# Side-chain edits in a minibinder against a Campylobacter WbqC family protein

A site that mixes aromatic and aliphatic side chains with charges and exposed backbone poses a problem of chemical fit: a binder has to cover the nonpolar surface without leaving buried polar groups unpaired. A 63-residue minibinder was modeled against such a site on a WbqC family protein from Campylobacter. All structures and binding outcomes described here were computational predictions, and none was measured.

Target sequence: MLASAHQVNYLPYPGFFAKIAVSDIFMIISNVQFEKKSWQNRNRILTQNGVLTLSVPVLSKGKFEQKIKEVKINNDNDWGKKHFLSIKMAYQKSKFYGLYIDFFEDLYKRRWESLYELDLFLINFFINELEIKTPIVYDENYLLERDAGGGGMTAKIVF

Starting binder: MKYKFSKKFSPEDTILETMDVLKEVVKVAYKSNEDEALKLFEDANKPFEGEPIYDSDDDFYRL

Modelled complex:
């Protein structure tokens, strides 16, 4: 039985979903430290002018120990409109544009307060669209084994 | 069963350009044993270049 796990990503690349599809069980990770220059709040899209990074602004000042599931989105600017327009322009010639552009418009019109909820919404939508049936589990619902020898904590996935 | 992709997924590829290929990955995965599934994933993906200094979660676990 193959198991795998991954931290949530914003707008995950196709390989993220391929990892889920080939696994017999997959764990979504959110109960670990948020990493500022990671893919949890940003990702790349390919435009006619090259690679563009889309980054969701987050409230991270003074919160260097916050967990991914605790991260709040900074809605001071309309980042969603900018991201939607970038996606629209980049993929207007894609054969799946007409099928999914309304979903993206709807998604970016919503006000998102939680980065984790935004990421998870996107992930779950495409899991369903891809007909991935892999059982999904969440790290926050599992026991973490503590390293008894060092005073630190080592998280282990127990299936 | 063997499946060949025209090219591997790259980190900048998007789901909108790759939905049909990714749907085929899903179909093949359901017919695969563990070794075939690991090979399928390897064949479908390019490694990231310029990964963040502190993160990679690409491991699989056999149970």
């Amino acid at each position: 039985m193959l198991a795998s796990a991954h931290q949530v990503n914003y707008l995950p690349y196709p390989g993220f979903f391929a990892k889920i599809a080939v696994s017999d069980i997959f764990m979504i990770i959110s109960n670990v430290q948020f990493e500022k220059k990671s893919w949890q709040n940003r990702n790349r899209i390919l435009t006619q002018n090259g690679v563009l990074t889309l980054s969701v602004p987050v409230l991270s000042k003074g919160k260097f120990e916050q967990k991914i599931k605790e991260v709040k989105i900074n809605n001071d600017n309309d980042w969603g409109k900018k991201h939607f327009l970038s996606i629209k322009m980049a993929y207007q010639k894609s054969k799946f544009y007409g099928l999914y552009i309304d979903f993206f418009e709807d998604l970016y019109k919503r006000r998102w307060e939680s980065l984790y909820e935004l990421d998870l919404f996107l992930i779950n939508f495409f899991i369903n669209e891809l007909e991935i049936k892999t059982p999904i589990v969440y790290d926050e619902n599992y026991l973490l084994e503590r390293d008894a020898g060092g005073g630190g904590m080592t998280a282990k996935i127990v299936f | 069963m063997k499946y060949k992709f025209s090219k591997k997924f790259s980190p900048e590829d998007t789901i909108l350009e790759t939905m049909d290929v990714l749907k085929e990955v899903v179909k093949v995965a359901y017919k695969s044993n563990e070794d075939e599934a690991l090979k399928l994933f390897e064949d479908a993906n390019k490694p990231f270049e310029g990964e963040p200094i502190y993160d990679s979660d690409d491991d699989f676990y056999r149970l």

In the starting model, binder helix 1 lay against a largely nonpolar surface that included target P14, F17, Y91, F126 and L130. Helix 2 covered target A18, K19 and V22, and a short C-terminal strand paired with the backbone of target M1 and A3. Each variant was made from the baseline, the best design up to that point, and compared with it. Edits always refer to binder residues.

## The C-terminal loop and the middle of helix 1

F60W was disfavored by the calculation. Binder F60, in the loop before the strand, had rested against target S4, K19 and V22. The tryptophan variant could not be placed reliably, so its contacts were unknown, but the larger indole may have been a poor fit for the space occupied by a phenyl ring.

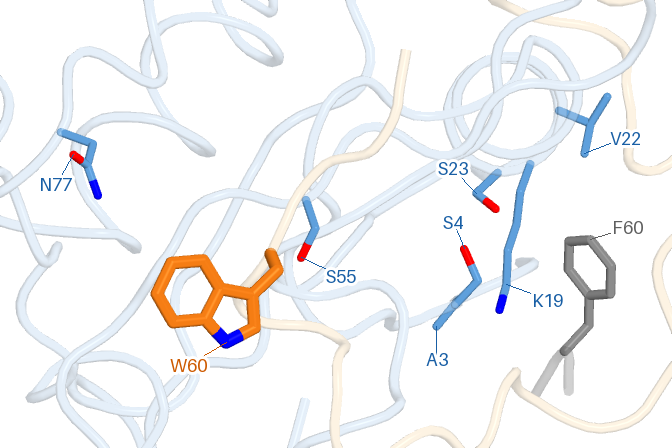
F60W laid onto the baseline pose near target S4, K19 and V22, with the old side chain gray, the new one orange and target residues blue. In every panel, a dashed line is a polar contact in that particular model; the text goes by what most predictions agree on, which may be fewer bonds.

The calculation strongly disfavored M19Y/A37M/D58E. Binder M19 in helix 1 had nestled among target F96, Y100, F126, E129 and L130, whereas binder A37 in helix 2 and D58 in the loop had only grazed the target. No dependable complex emerged. A rigid tyrosine may not have followed the contour that methionine filled, although the other edits could also have contributed.

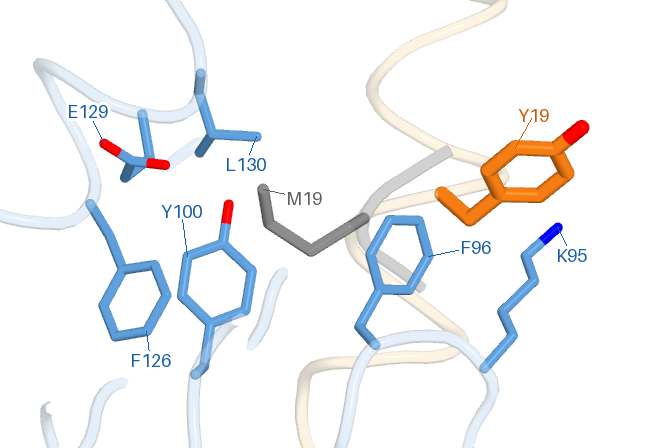
M19Y superimposed on the baseline pose among target F96, Y100, F126 and L130.

F60L was strongly disfavored, and its binding geometry was unresolved. Leucine kept the position nonpolar but removed the flat ring that had met target S4, K19 and V22. Together with the tryptophan result, this suggested that the size and shape of phenylalanine mattered beyond its hydrophobicity.

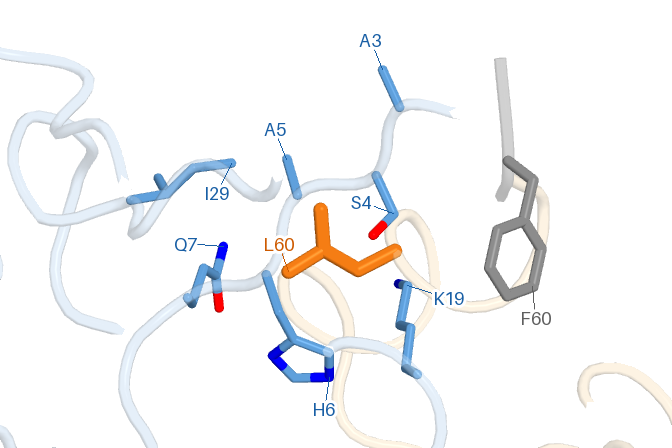
F60L overlaid on the baseline pose beside target S4, H6 and K19.

## Helix 1, its leading loop and the face of helix 2

D13W/T14W/T18G was heavily disfavored by the calculation. Binder D13 and T18 had touched target P14, while binder T14 had met target I45 and hydrogen-bonded to target Y91. The variant had no credible placement. Two bulky rings could have crowded the loop, and glycine could have loosened helix 1, but these effects were not separated.

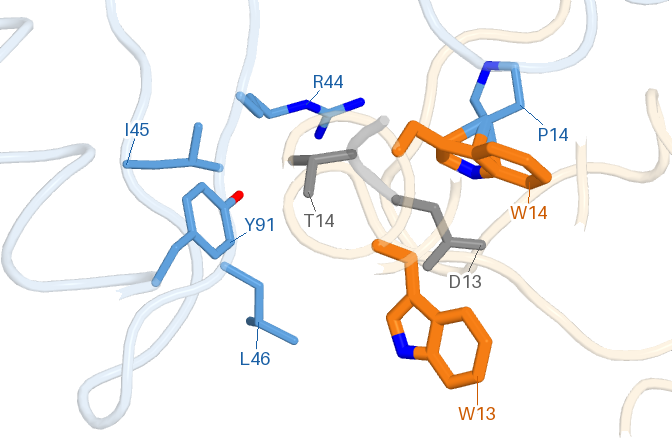
D13W and T14W with target P14, I45, L46 and Y91.

The calculation also strongly disfavored F9Q/L16W/Y61M. Binder F9 in the leading loop had contacted target P14, binder L16 in helix 1 had lain against target Y91, Y100 and F104, and binder Y61 in the strand had covered target A3. Without a trustworthy new pose, crowding at position 16 and the loss of either aromatic contact all remained plausible causes.

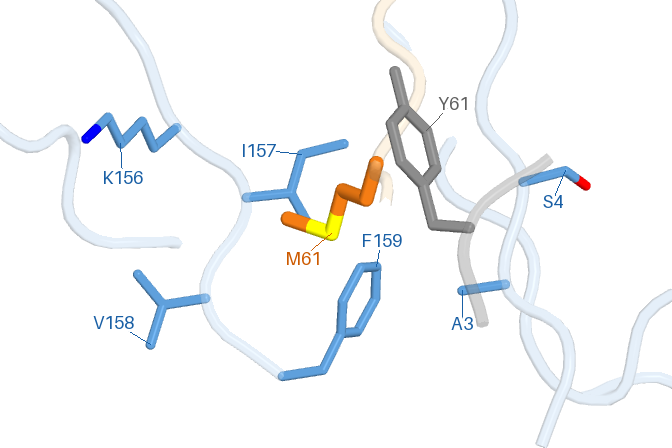
Y61M placed on the baseline pose near target A3, I157 and F159.

On its own, T14I was strongly disfavored and left the binder's position uncertain. Isoleucine retained the branching of threonine but was larger and had no hydroxyl. Because binder T14 had hydrogen-bonded to target Y91, a preference for a compact polar residue here was a reasonable inference, consistent with the earlier variant containing T14W.

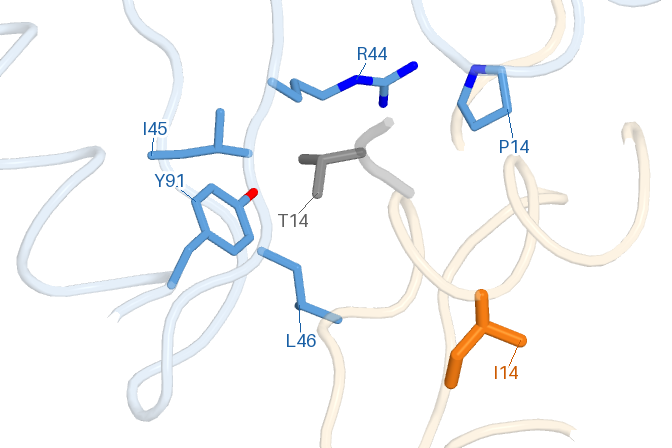
T14I laid onto the baseline pose beside target I45, L46 and Y91.

L22E was disfavored by a wide margin. Binder L22 in helix 1 had sat against target P14, A18 and L130, none of which offered a side-chain partner for a carboxylate. No reliable pose was obtained, and the cost of burying a charge was the likely explanation.

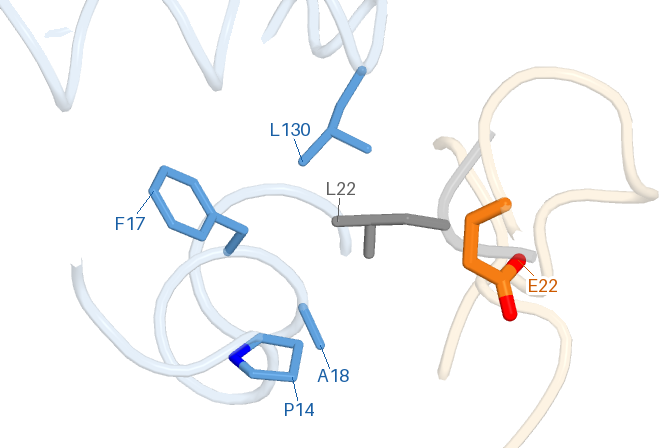
L22E among target P14, F17, A18 and L130.

I15S/F48V/Y54R was strongly disfavored by the calculation. Binder I15 in helix 1 had contacted target F17 and F126, and binder F48 in helix 2 had met target Y13; binder loop residue Y54 had no persistent partner. The variant could not be placed with confidence. Shrinking two hydrophobic side chains probably removed useful surface, though no single edit could be blamed.

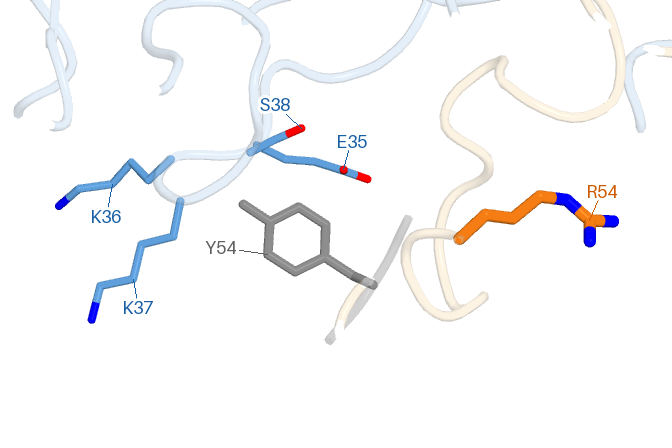
Y54R superimposed on the baseline pose near target E35, K36, K37 and S38.

For L16V/D20R/F41L, the outcome was again strongly unfavorable, and the new contacts were undetermined. Binder D20 in helix 1 had formed a salt bridge with target K95, which arginine would be expected to repel. The other edits shortened binder L16 beside target Y91, Y100 and F104, and removed the binder ring over target A18, K19 and V22. Any of these changes could have mattered, and the starting design remained the baseline.

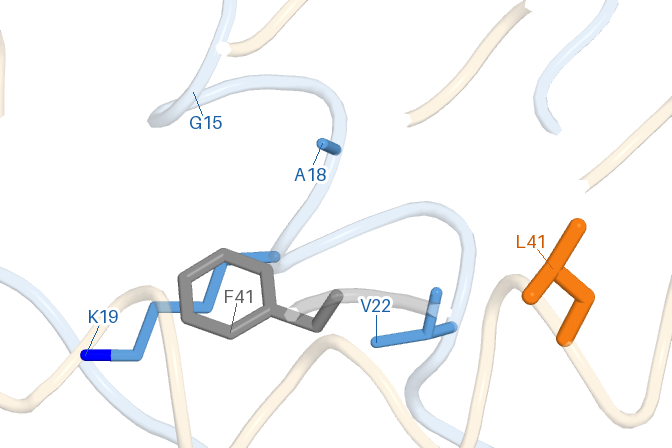
F41L overlaid on the baseline pose beside target G15, A18, K19 and V22.

T14N/A44V/D58F was strongly favored by the calculation and became the baseline. Where binder T14 had contacted target I45 and hydrogen-bonded to Y91, N14 hydrogen-bonded to the backbone of target L46 and lay against target L46 and Y91. In helix 2, binder V44 just reached target A18, where alanine had made no lasting contact. Binder F58 brushed target Y13 and K19, much as aspartate had brushed target H6 and K19.

Elsewhere, binder F9, E17 and A37 gained contacts with target A18, S94 and V22, respectively, while binder E34 lost target L2. Both the new backbone hydrogen bond and the added nonpolar surface could have helped, but the gain belonged to the three edits as a set.

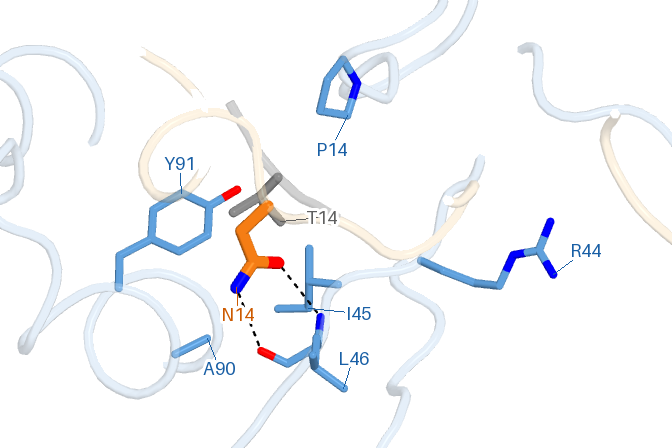
T14N with target R44, I45, L46 and Y91.

K46S left the calculated outcome essentially unchanged and was not carried forward. Neither lysine nor serine at this helix 2 position held a steady contact with the target, which was consistent with a side chain outside the interface.

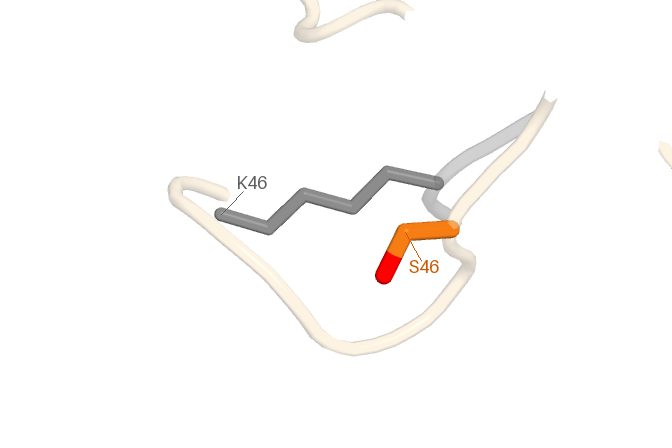
K46S on the binder, with no target residue near enough to be drawn.

The calculation strongly favored F41Y, which joined the baseline. Tyrosine covered the same target residues as phenylalanine, A18, K19 and V22, and no hydrogen bond to the target was assigned to its hydroxyl. The local contacts therefore did not explain the gain.

Farther away, binder I15 gained target L11, binder L16 exchanged target Y100 for I87, and binder N14 switched from packing against target Y91 to hydrogen-bonding with it. Binder F9 lost target A18. The edit may have altered how the binder as a whole was seated.

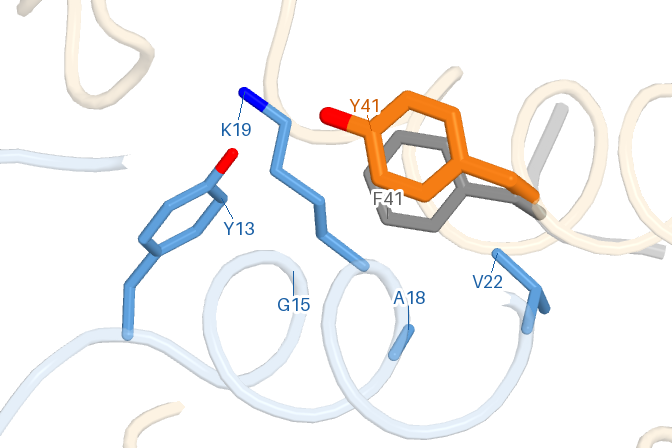
F41Y beside target Y13, A18, K19 and V22.

## The flanking loops, helix edges and paired strand

E12Y was disfavored by the calculation. In the leading loop, binder E12 had lain against target L46 and V51; tyrosine kept V51 but traded L46 for target R44. Binder I15 also lost target L11, and binder P52 lost target W39, suggesting that the ring was accommodated at the expense of other packing.

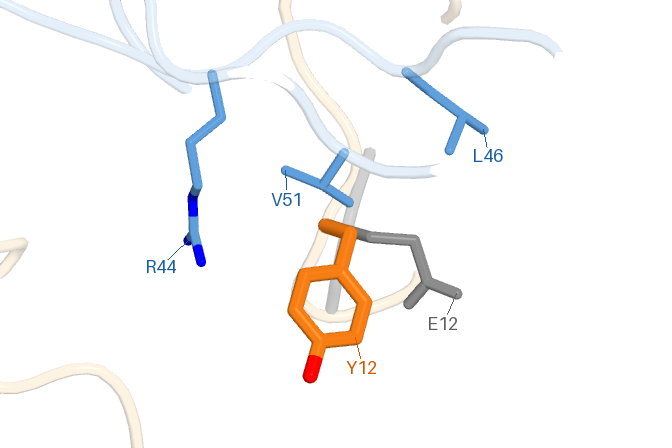
E12Y with target R44, L46 and V51.

I15V/P52K/S56G was strongly disfavored. The shorter binder V15 retained target F17 and F126 but no longer reached L11. In the loop after helix 2, binder K52 gave up the contacts of proline with target W39 and R44, and binder G56 replaced a contact with target H6 by a backbone hydrogen bond to target Q7. Binder M19 and L22 gained packing, which apparently did not offset these losses and others at binder L16, K23 and V44.

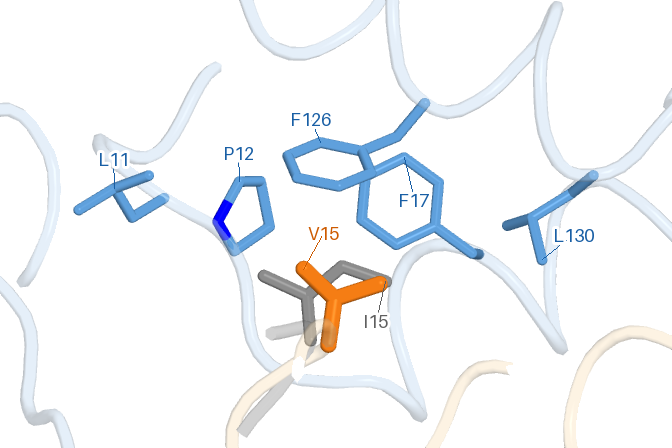
I15V among target L11, F17, F126 and L130.

Made alone, S56G was also strongly disfavored by the calculation. Serine had touched target H6, whereas glycine here had no stable partner. Distant contacts shifted as well: binder N14 moved its hydrogen bond from target Y91 to the L46 backbone, and binder I15 and L16 lost target L11 and I87, respectively. Added loop flexibility was a possible cause. This edit was sufficient for a large decline, although that did not show I15V or P52K to be harmless.

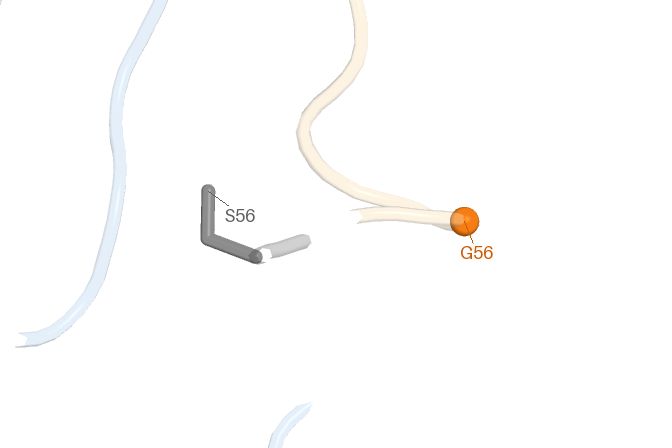
S56G with the old binder laid onto the new pose and no target residue close enough to be drawn.

V26M/F48W/R62Y was disfavored by a large margin. Binder M26 in helix 1 kept target I132 and added F17 and A21, while binder W48 retained target Y13 and P14. In the strand, binder Y62 lay against target L2, where arginine had only skimmed target M1. However, binder Y30 and E34 lost hydrogen bonds to the backbone of target T134 and M1, respectively, and binder I15 lost target L11. The new packing may have displaced more valuable interactions.

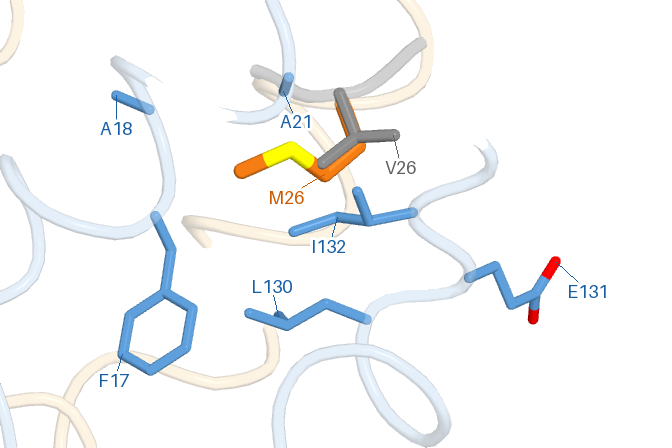
V26M near target F17, A21, L130 and I132.

The calculation strongly disfavored Y61E. The strand kept its backbone hydrogen bond to target A3, but the packing of the ring against that residue disappeared. Helix 1 also traded contacts, losing target L11, I87 and the contact of binder K23 with target L130 while gaining others at target Y100 and S94. Backbone pairing alone appeared insufficient here, although the added charge may also have been costly.

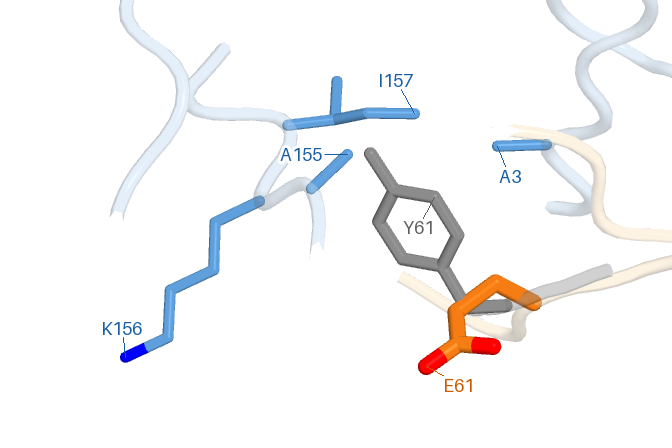
Y61E beside target A3, A155, K156 and I157.

E12L/E17Q/V44A was strongly disfavored. Binder L12 kept target V51 and exchanged L46 for R44, as tyrosine had done, and binder Q17 in helix 1 kept target Y91 but also lost L46. Returning position 44 to alanine removed its contact with target A18. Binder I15 lost target L11, and binder L16 lost target I87 and F126. Despite some new contacts along helix 1, thinner packing at these sites seemed a likely cause, with the share of each edit unknown.

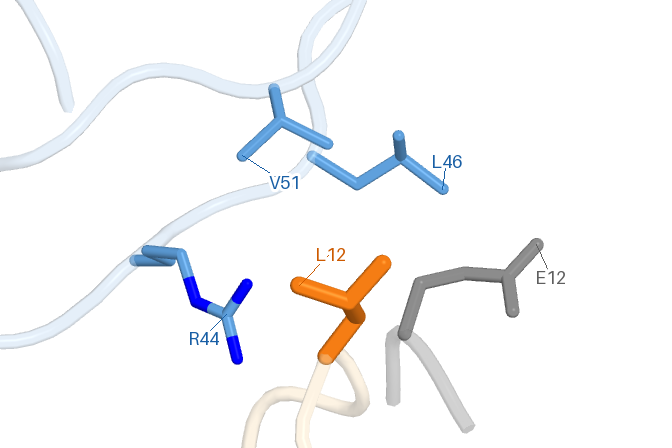
E12L with target R44, L46 and V51.

## The assembled interface

The best design carried T14N/F41Y/A44V/D58F and was strongly favored by the calculation over the starting binder, with a confidently predicted interface.

Final binder: MKYKFSKKFSPEDNILETMDVLKEVVKVAYKSNEDEALKLYEDVNKPFEGEPIYDSDFDFYRL

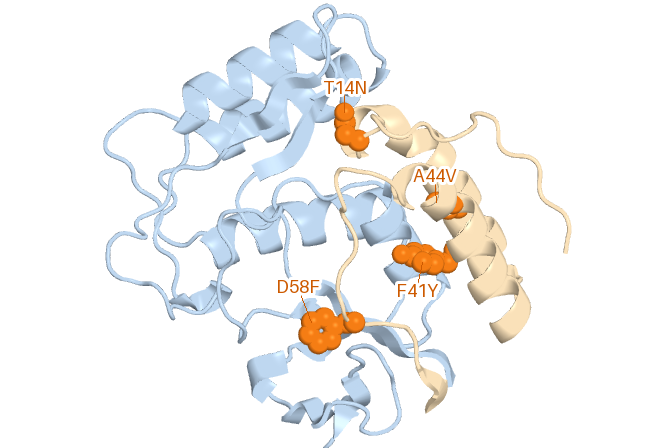
The final complex, with the target pale blue, the binder pale orange and the side chains changed by T14N/F41Y/A44V/D58F as orange spheres.

The predictions favored a binder with an aliphatic face on helix 1. Binder I15 met target L11, F17 and F126; binder L16 lay among target I87, Y91, F96, F104 and F126; and binder M19 and L22 shared target L130. The I15 contact with target L11 disappeared in every disfavored variant of the final design, so it may have marked favorable seating. Just before the helix, position 14 was best served by a compact side chain able to hydrogen-bond.

On helix 2, the predictions favored tyrosine at position 41 over target A18, K19 and V22, the only improvement traced to a single edit. Binder V44 and F48 extended that face across target A18, Y13 and P14. In the following loop, the preferred design placed binder S56 against target H6 and binder F58 against target A5, Q7 and I29, and phenylalanine was favored over both leucine and tryptophan at position 60. The strand combined backbone pairing to target M1 and A3 with an aromatic side chain at position 61.

The predictions argued against glutamate at binder positions 22 and 61, a nonpolar replacement at 14, tyrosine at 12 and glycine at 56. They favored closely fitted nonpolar contacts with the surrounding hydrogen bonds intact, and gave no support to adding bulk simply to touch more of the target.